# A helical minibinder against a PPOX class F420-dependent oxidoreductase

A phenylalanine on one of the target's helices is the landmark of this site, with both greasy and acidic binder side chains gathered around its ring. The target is a PPOX class F420-dependent oxidoreductase, or possibly one domain of it, and the binder has 77 residues. All structures and outcomes here are model predictions, so experiments might show something different.

Target sequence: MNIPEIENNNELNQLKGGTHISIKTFRKSGEEASTPVWFLEENDKYYVCTGGSSFKVRRIRNNPKVEIAANDSGGGLKGEYFKGEARIMEKTKVDQIYGLFRKKYSSFRLWNFFANLGKKEEKKHLYLEITLK

Starting binder: SEEDLEDIDDLYEMFLQDLGEESPDERVAIVDGFQSLEAQGVSARLTRRQRRLIRRWARRFPRRTRRKARRILRRTR

Backbone model:
């Protein structure tokens, strides 16, 4: 038992590093849907940038319960799902998170710009803050 | 169907978050194709080039994702 910190946080270590997580959201029926997304971790919370009118956001507005799992660069699931709750971040509070995404993903600024280009405000990208249970 | 719209949404976001080897011109064509799919579902009219480029892009992903892309593209015929 020479690595107690790792043992105590072994499950969550699956979510450290890497380029993607799989995020699971739930329909009103209870049926799940999942997809790989870019993510980052900061201060024990997880952040996702995604389209404002995306189906995952619609599901989260109805049911904020989510599950996230590590995903490899090839899109394959690399671990178990962890339960959490997602909330949509206020626009006044996203600047720091945007900056962190730019550091982690060198193309983030360019793709975020093109993804929002010509779109109505409601379809532009927004940020989810995920707190694990 | 609703499933098709959800798959289009997921594929488009996966493309936007991918740094593949597509040239700038190819990326613009793919984005236009996904935006058409986003707006019209499988009723979208995609050019042969757009279909080819999306299919080629999807090859870099696991089988499940490739199947989604093929299904969506087939239904736009």
């Amino acid at each position: 038992m020479n690595i107690p910190e790792i043992e105590n946080n072994n499950e969550l270590n699956q979510l450290k590093g890497g380029t993607h997580i799989s995020i699971k959201t739930f329909r009103k029926s209870g049926e799940e849907a999942s997809t790989p997304v870019w993510f980052l971790e900061e201060n024990d919370k997880y952040y996702v940038c995604t389209g404002g009118s995306s189906f995952k956001v619609r599901r989260i507005r109805n049911n904020p319960k989510v599950e996230i799992a590590a995903n490899d660069s090839g899109g394959g699931l690399k671990g178990e799902y962890f339960k959490g709750e997602a909330r949509i971040m206020e626009k006044t509070k996203v600047d720091q998170i945007y900056g962190l995404f730019r550091k982690k993903y060198s193309s983030f600024r360019l793709w975020n710009f093109f993804a929002n280009l010509g779109k109505k405000e409601e379809k532009k990208h927004l940020y989810l803050e995920i707190t694990l249970k | 169907s609703e499933e098709d719209l959800e798959d289009i949404d997921d594929l488009y976001e996966m493309f936007l978050q991918d740094l593949g080897e597509e040239s700038p011109d190819e990326r613009v064509a793919i984005v236009d194709g996904f935006q058409s799919l986003e707006a019209q579902g499988v009723s979208a009219r995609l050019t042969r080039r757009q279909r080819r480029l999306i299919r080629r892009w999807a090859r870099r992903f696991p089988r499940r994702t490739r199947r989604k892309a093929r299904r969506i593209l087939r239904r736009t015929r």

That phenylalanine is the target's F55. The binder's first helix runs past it, across the target's strand residues T35 to W38, and on to a helix bearing W111. Each step makes substitutions in the reference, the best design so far, and is compared with it.

## Step 1: F to Y at position 61, P to D at position 62

In a binder loop, F61 has no steady target contact, while P62 rests on the target's G74 and G75. The pair of substitutions is predicted to be neutral, and the reference stays.

Y61 now touches G74, and D62 forms a backbone-to-backbone hydrogen bond with G74 while resting on G75. The binder's L19 leaves the target's S107, so gains and losses may cancel.

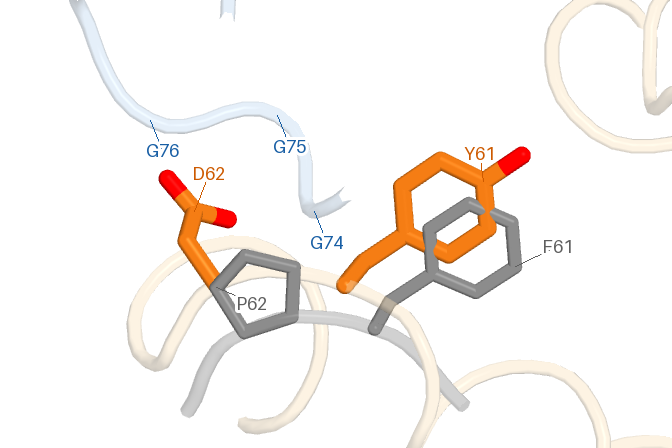
F to Y at 61 and P to D at 62 beside target G74 to G76, with old side chains gray, new ones orange and target residues blue. In every panel, a dashed line is a polar contact in that particular model; a bond that most other predictions lack is treated as absent in the text.

## Step 2: E to F at position 6, L to R at position 16, Q to D at position 17

All three lie in helix 1. E6 forms salt bridges with the target's R27 and R59 and touches F55. L16 contacts target W111 and A115, while Q17 lies against V37 and W38 and hydrogen bonds to the backbone of W38 and C49.

The combination is computed to be unfavorable and is dropped. The model cannot place it with confidence. Losing salt bridges, putting charge on a nonpolar patch and shortening residue 17 could each contribute.

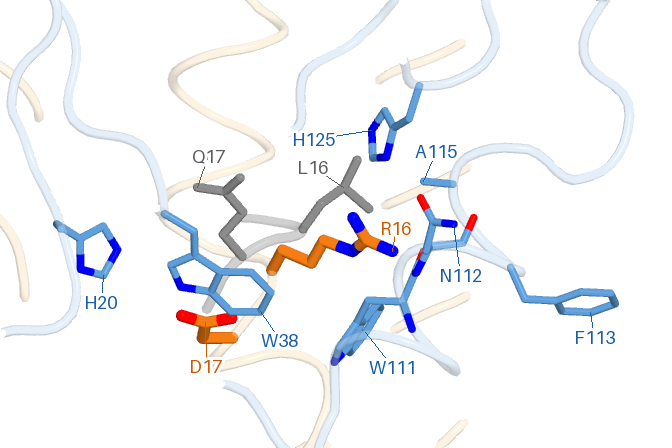
L to R at 16 and Q to D at 17, laid onto the earlier design's pose near target W38, W111 and A115.

## Step 3: E to F at position 2, L to S at position 19, R to L at position 27

The binder's E2 grazes the target's F55, its L19 meets S107, and its R27, in helix 2, leans on W111. These substitutions are predicted to be deleterious, so the reference stands.

No reliable binding arrangement emerges. Serine and leucine may be too short to replace the contacts of L19 and R27.

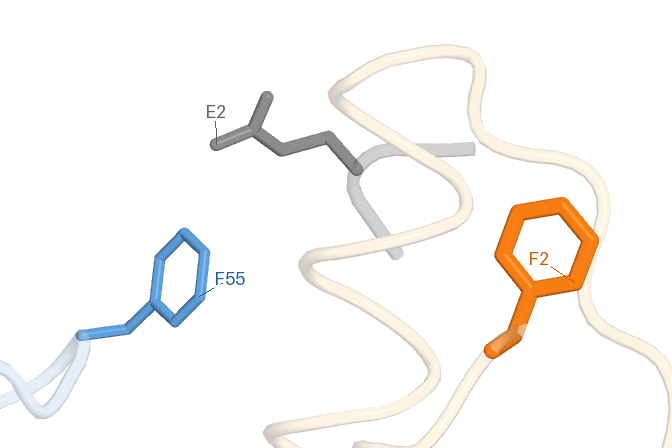
E to F at 2, laid onto the earlier design's pose beside target F55.

## Step 4: D to N at position 9, Q to N at position 17

D9 sits against the target's S54 and F55 and hydrogen bonds to the F55 backbone, while Q17 engages the strand at W38. Though chemically conservative, the pair is computed to be unfavorable and is discarded.

Its placement is uncertain. Asparagine removes the charge at 9 and one methylene at 17, and either could upset a closely fitted hydrogen bond.

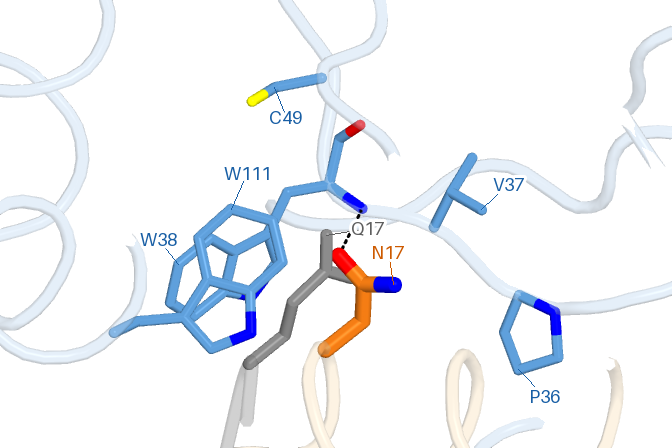
Q to N at 17 near target P36, V37, W38 and C49.

## Step 5: E to Y at position 22, P to D at position 62

Both are loop positions: E22 has no steady partner, and P62 lies on the target's G74 and G75. Together the substitutions are predicted to be strongly beneficial, and this design becomes the reference.

Y22 makes no lasting target contact, and D62 again bonds backbone to backbone with G74, plausibly helped by the amide hydrogen that proline lacks. The binder's L19 trades target S107 for L110 and F114, and Q17 gains a hydrogen bond to H20 while losing one to W38. Better nonpolar packing may explain the gain, but neither substitution can be credited alone.

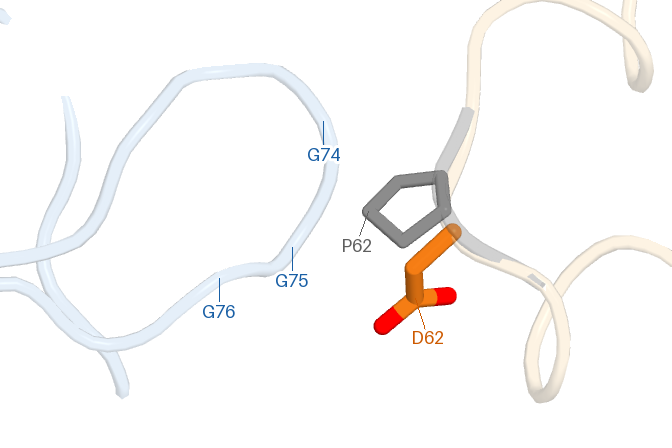
P to D at 62 beside target G74, G75 and G76.

## Step 6: Q to K at position 17, L to Q at position 19, D to E at position 62

Q17 contacts the target's H20, V37 and W38, L19 nestles against L110 and F114, and D62 bonds to G74. The computed effect is strongly unfavorable, and nothing is kept.

The binder has no dependable position on the target. Lysine cannot accept hydrogen bonds as glutamine does, and a polar amide at 19 probably suits its greasy neighbors poorly.

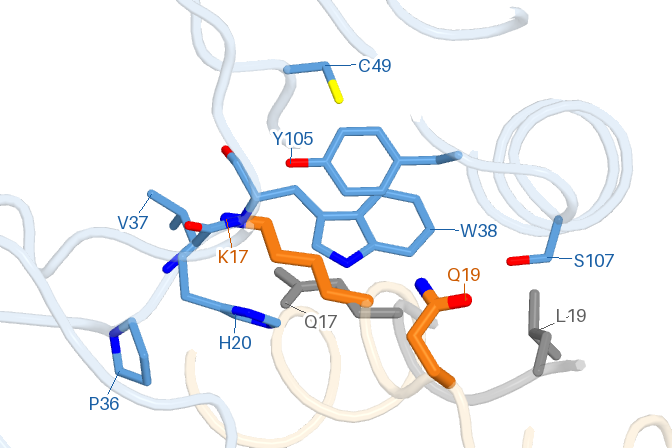
Q to K at 17 and L to Q at 19, laid onto the earlier design's pose near target H20, W38 and S107.

## Step 7: I to L at position 30, F to Y at position 61

I30, in helix 2, has no steady target contact, and F61 now rests on the target's G74. This pair is predicted to be deleterious and is set aside.

L30 also stays clear of the target and Y61 keeps the G74 contact, but the binder's R60 loses a hydrogen bond to target S73. The local contacts offer little explanation.

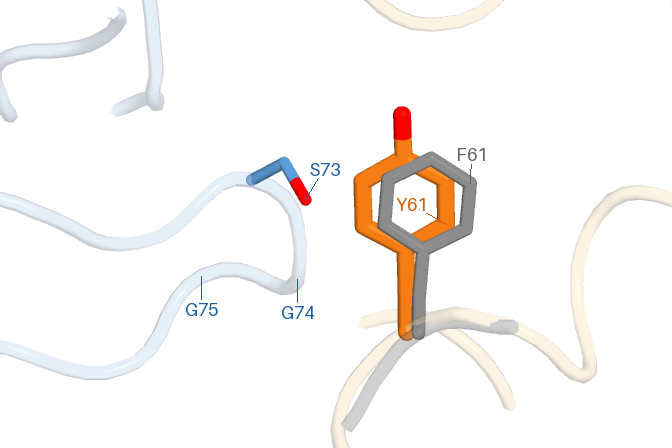
F to Y at 61 beside target S73, G74 and G75.

## Step 8: V to F at position 31, F to Y at position 61

V31, in helix 2, touches the target's F114, and F61 touches G74. The result is computed to be highly unfavorable, leaving the reference in place.

Both new rings keep those partners, yet the binder's E2 loses target F55 and R60 loses S73. The bulkier residue at 31 may shift how the binder sits.

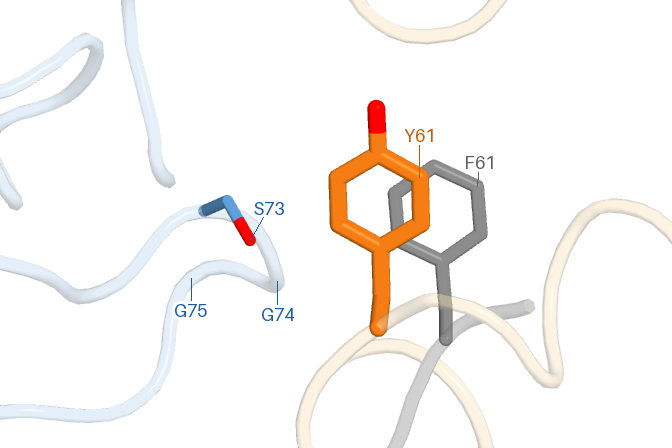
F to Y at 61 with target S73 to G75.

## Step 9: A to V at position 29, V to F at position 31, F to Y at position 61

This step repeats the previous pair, at target F114 and G74, and also changes A29, which has no steady target contact. The trio is predicted to be deleterious, though less severely, and is not adopted.

V29 gains no partner, F31 stays on F114, and Y61 only brushes target H20 and G74. The binder's D10 gains a salt bridge to K56 and E13 reaches W111, while the E2 and R60 contacts are again lost and Q17 leaves V37. Valine at 29 may soften the damage indirectly.

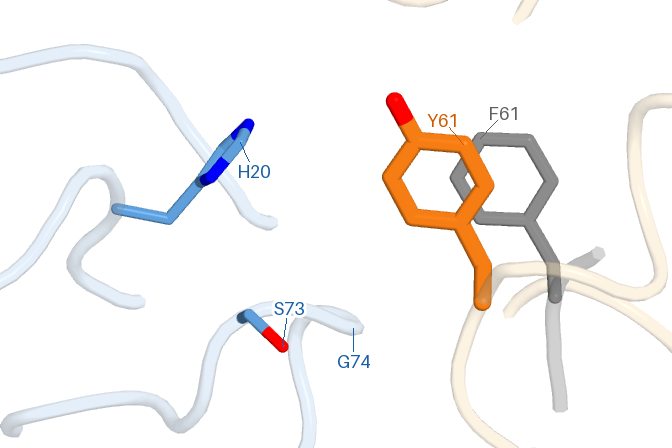
F to Y at 61 near target H20, S73 and G74.

## Step 10: L to E at position 5, V to F at position 31

Each original residue meets a target phenylalanine, L5 at F55 and V31 at F114. The pair is predicted to be strongly deleterious and is rejected.

The model finds no convincing complex. Earlier F31 variants still docked, which casts suspicion on placing a carboxylate against F55, though that change is not tested alone.

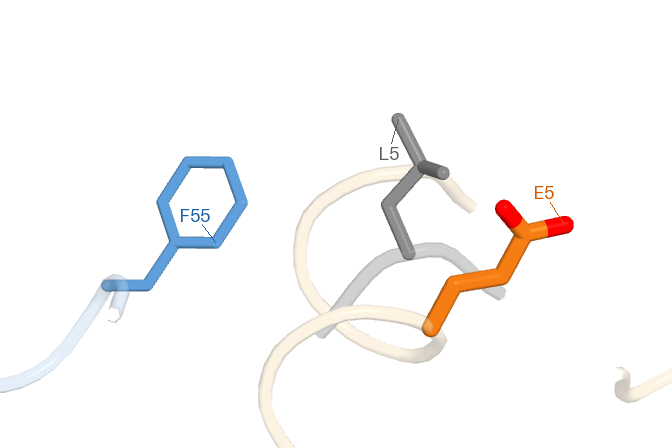
L to E at 5 beside target F55.

## Step 11: E to T at position 13, D to S at position 18, E to D at position 21

In helix 1, E13 forms a salt bridge with the target's K56 and hydrogen bonds to T50 and the G51 backbone. D18 and E21 have no steady partners. The set is computed to be favorable, and all three carry forward in the new reference.

T13 lies against target T35 and hydrogen bonds to K56, while S18 and D21 remain free. The binder's Q17 and R60 lose their bonds to H20 and S73. A compact, uncharged residue may fit better at 13, although the other two substitutions could contribute.

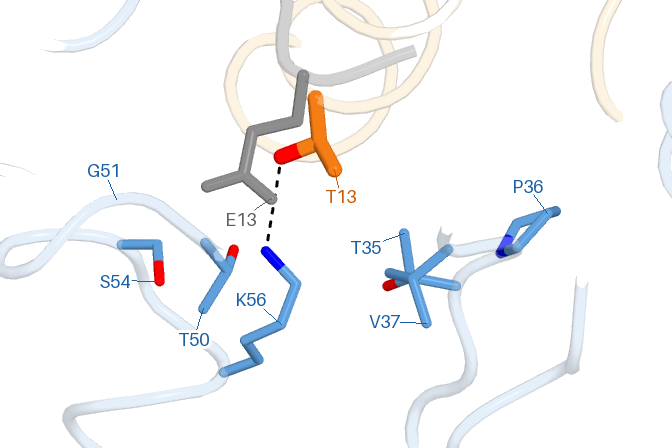
E to T at 13 among target T35, T50, G51 and K56.

## Step 12: E to H at position 6, Q to M at position 17, E to M at position 38

The binder's E6 pairs with target R27 and R59, and its E38, in helix 2, with K119. Q17 now hydrogen bonds to the backbone of target P36 and W38. The predicted effect is severely deleterious, and the reference holds.

No trustworthy pose remains, probably because the substitutions remove polar anchors at three separate places.

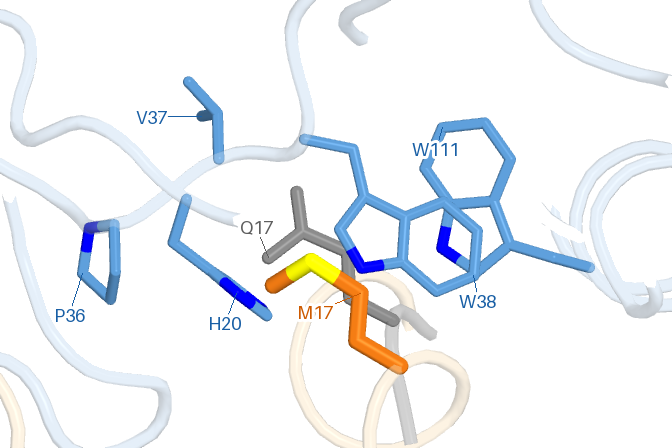
Q to M at 17 near target P36, V37 and W38.

## Step 13: E to D at position 6, L to F at position 19, D to G at position 62

E6 bridges the two target arginines, L19 fits against L110, W111 and F114, and D62 contacts G74 and G75. This combination is computed to be very unfavorable and goes no further.

Docking is again uncertain. Aspartate may fall short of the arginines, phenylalanine may crowd its neighbors, and glycine may loosen the loop.

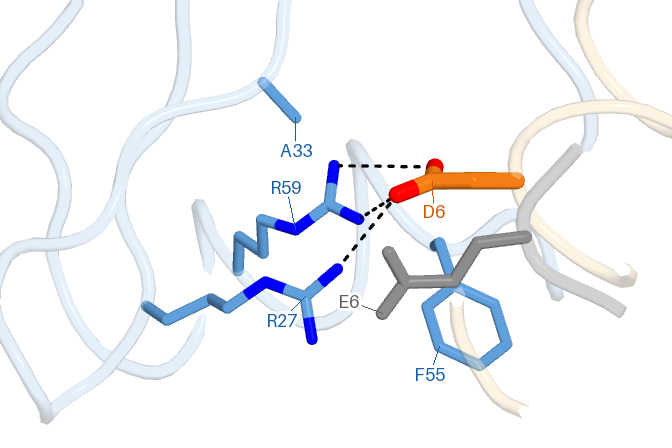
E to D at 6 near target R27, F55 and R59.

## Step 14: M to L at position 14, F to T at position 61

M14, in helix 1, covers the target's P36, and F61 covers G74. The prediction is strongly deleterious, so both original residues stay.

The variant cannot be positioned reliably. Branched leucine may fit P36 less well than flexible methionine, and threonine offers no flat ring to lay on glycine.

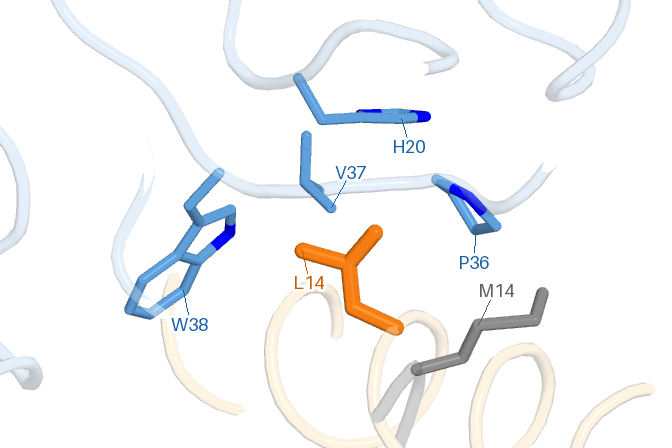
M to L at 14 near target H20, P36 and W38.

## Step 15: E to W at position 6, R to H at position 60, D to H at position 62

E6 holds its salt bridges, R60 in helix 3 skims the target's G74, and D62 bonds to that glycine's backbone. These substitutions are computed to be highly unfavorable and are left behind.

There is no credible pose to inspect. Tryptophan cannot replace the charge pairing with target R27 and R59, but the histidines may matter too.

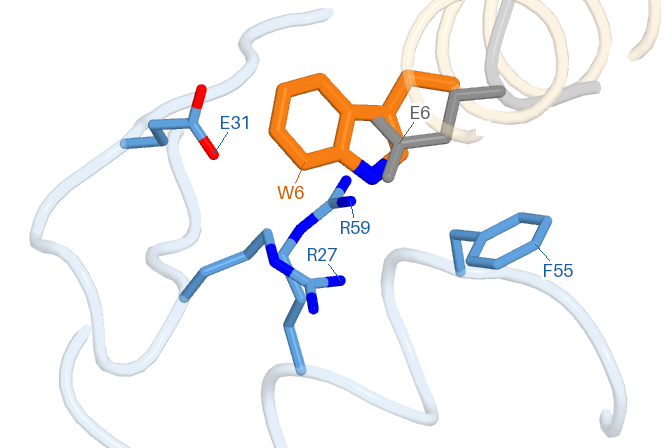
E to W at 6 among target R27, F55 and R59.

## Step 16: L to I at position 16, Q to L at position 17, G to A at position 20

L16 now sits on the target's F114 and A115, Q17 bonds to the strand backbone, and G20 lightly touches S107 and L110. A strongly deleterious effect is predicted, and the reference is retained.

The model gives no assured placement. Leucine's side chain cannot make Q17's hydrogen bonds, and the flanking changes may disturb a tight fit.

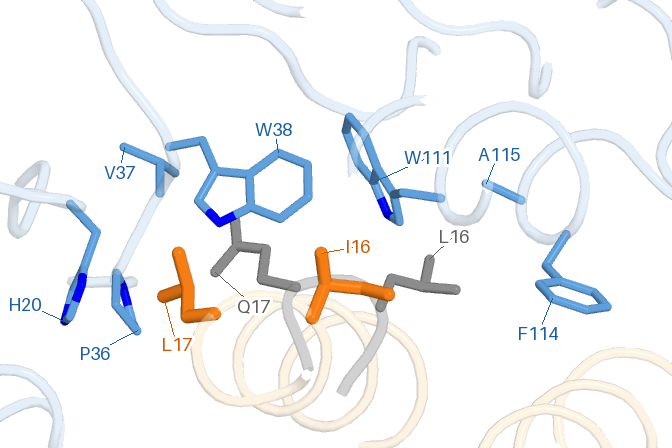
L to I at 16 and Q to L at 17 near target W38, F114 and A115.

## Step 17: E to K at position 2, L to F at position 16

E2 lies against the target's F55, and L16 against F114 and A115. The pair is computed to be very unfavorable and is not kept.

K2 only grazes F55, while F16 keeps both partners and, along with Q17, reaches W111. However, the binder's L19 and R27 lose target F114, and its Q35 loses a hydrogen bond to the L117 backbone. The larger ring may push its neighbors away, and the charge reversal at 2 may add to the cost.

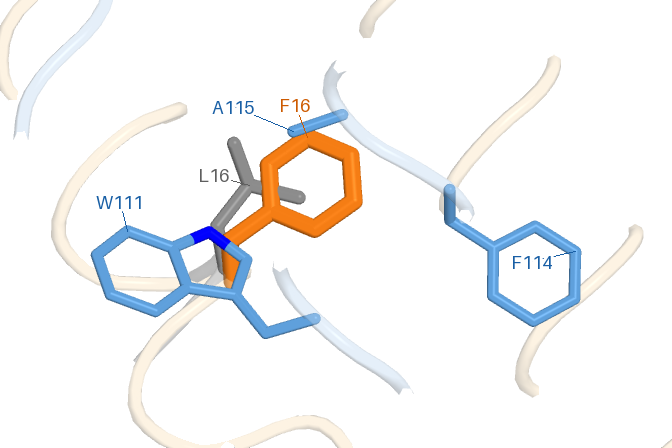
L to F at 16 beside target W111, F114 and A115.

## The resulting design

The best design is that of step 11, with T13, S18, D21, Y22 and D62. Its modeled interface is confident, and it is predicted to be far more favorable than the start.

Final binder: SEEDLEDIDDLYTMFLQSLGDYSPDERVAIVDGFQSLEAQGVSARLTRRQRRLIRRWARRFDRRTRRKARRILRRTR

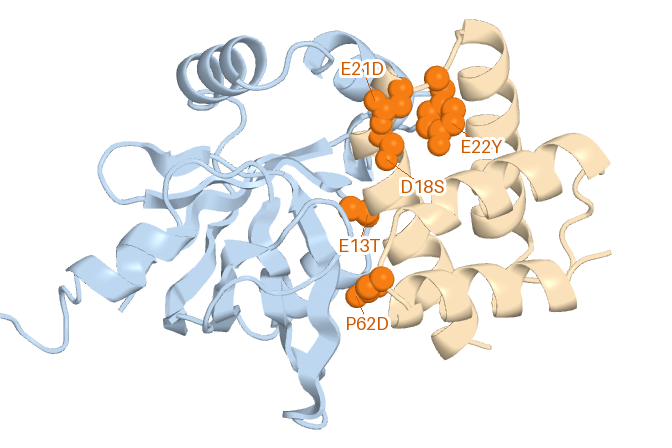
The final complex, with the target pale blue, the binder pale orange and side chains that differ from the start as orange spheres.

## What this target wants from a binder

The predictions favor an interface carried mainly by helix 1, although grouped substitutions make each preference an inference. Around the target's F55, they favor leucine at binder position 5, aspartate at 9, and glutamate at 6 to reach target R27 and R59. Along the strand, they favor a small polar threonine at 13, methionine at 14, and glutamine at 17 for backbone hydrogen bonds.

The target's L110, W111, F114 and A115 appear to suit moderately sized aliphatic residues: leucine at binder positions 16 and 19, and valine at 31. The binder's R27 adds packing there, and its E38 pairs with target K119. Beside target G74, the predictions favor phenylalanine at 61 and aspartate at 62, the latter accompanied by tyrosine at 22.

They argue against replacing E6 or Q17, even with close relatives, against polar residues on the nonpolar patches, and against aromatic bulk at 16, 19 or 31.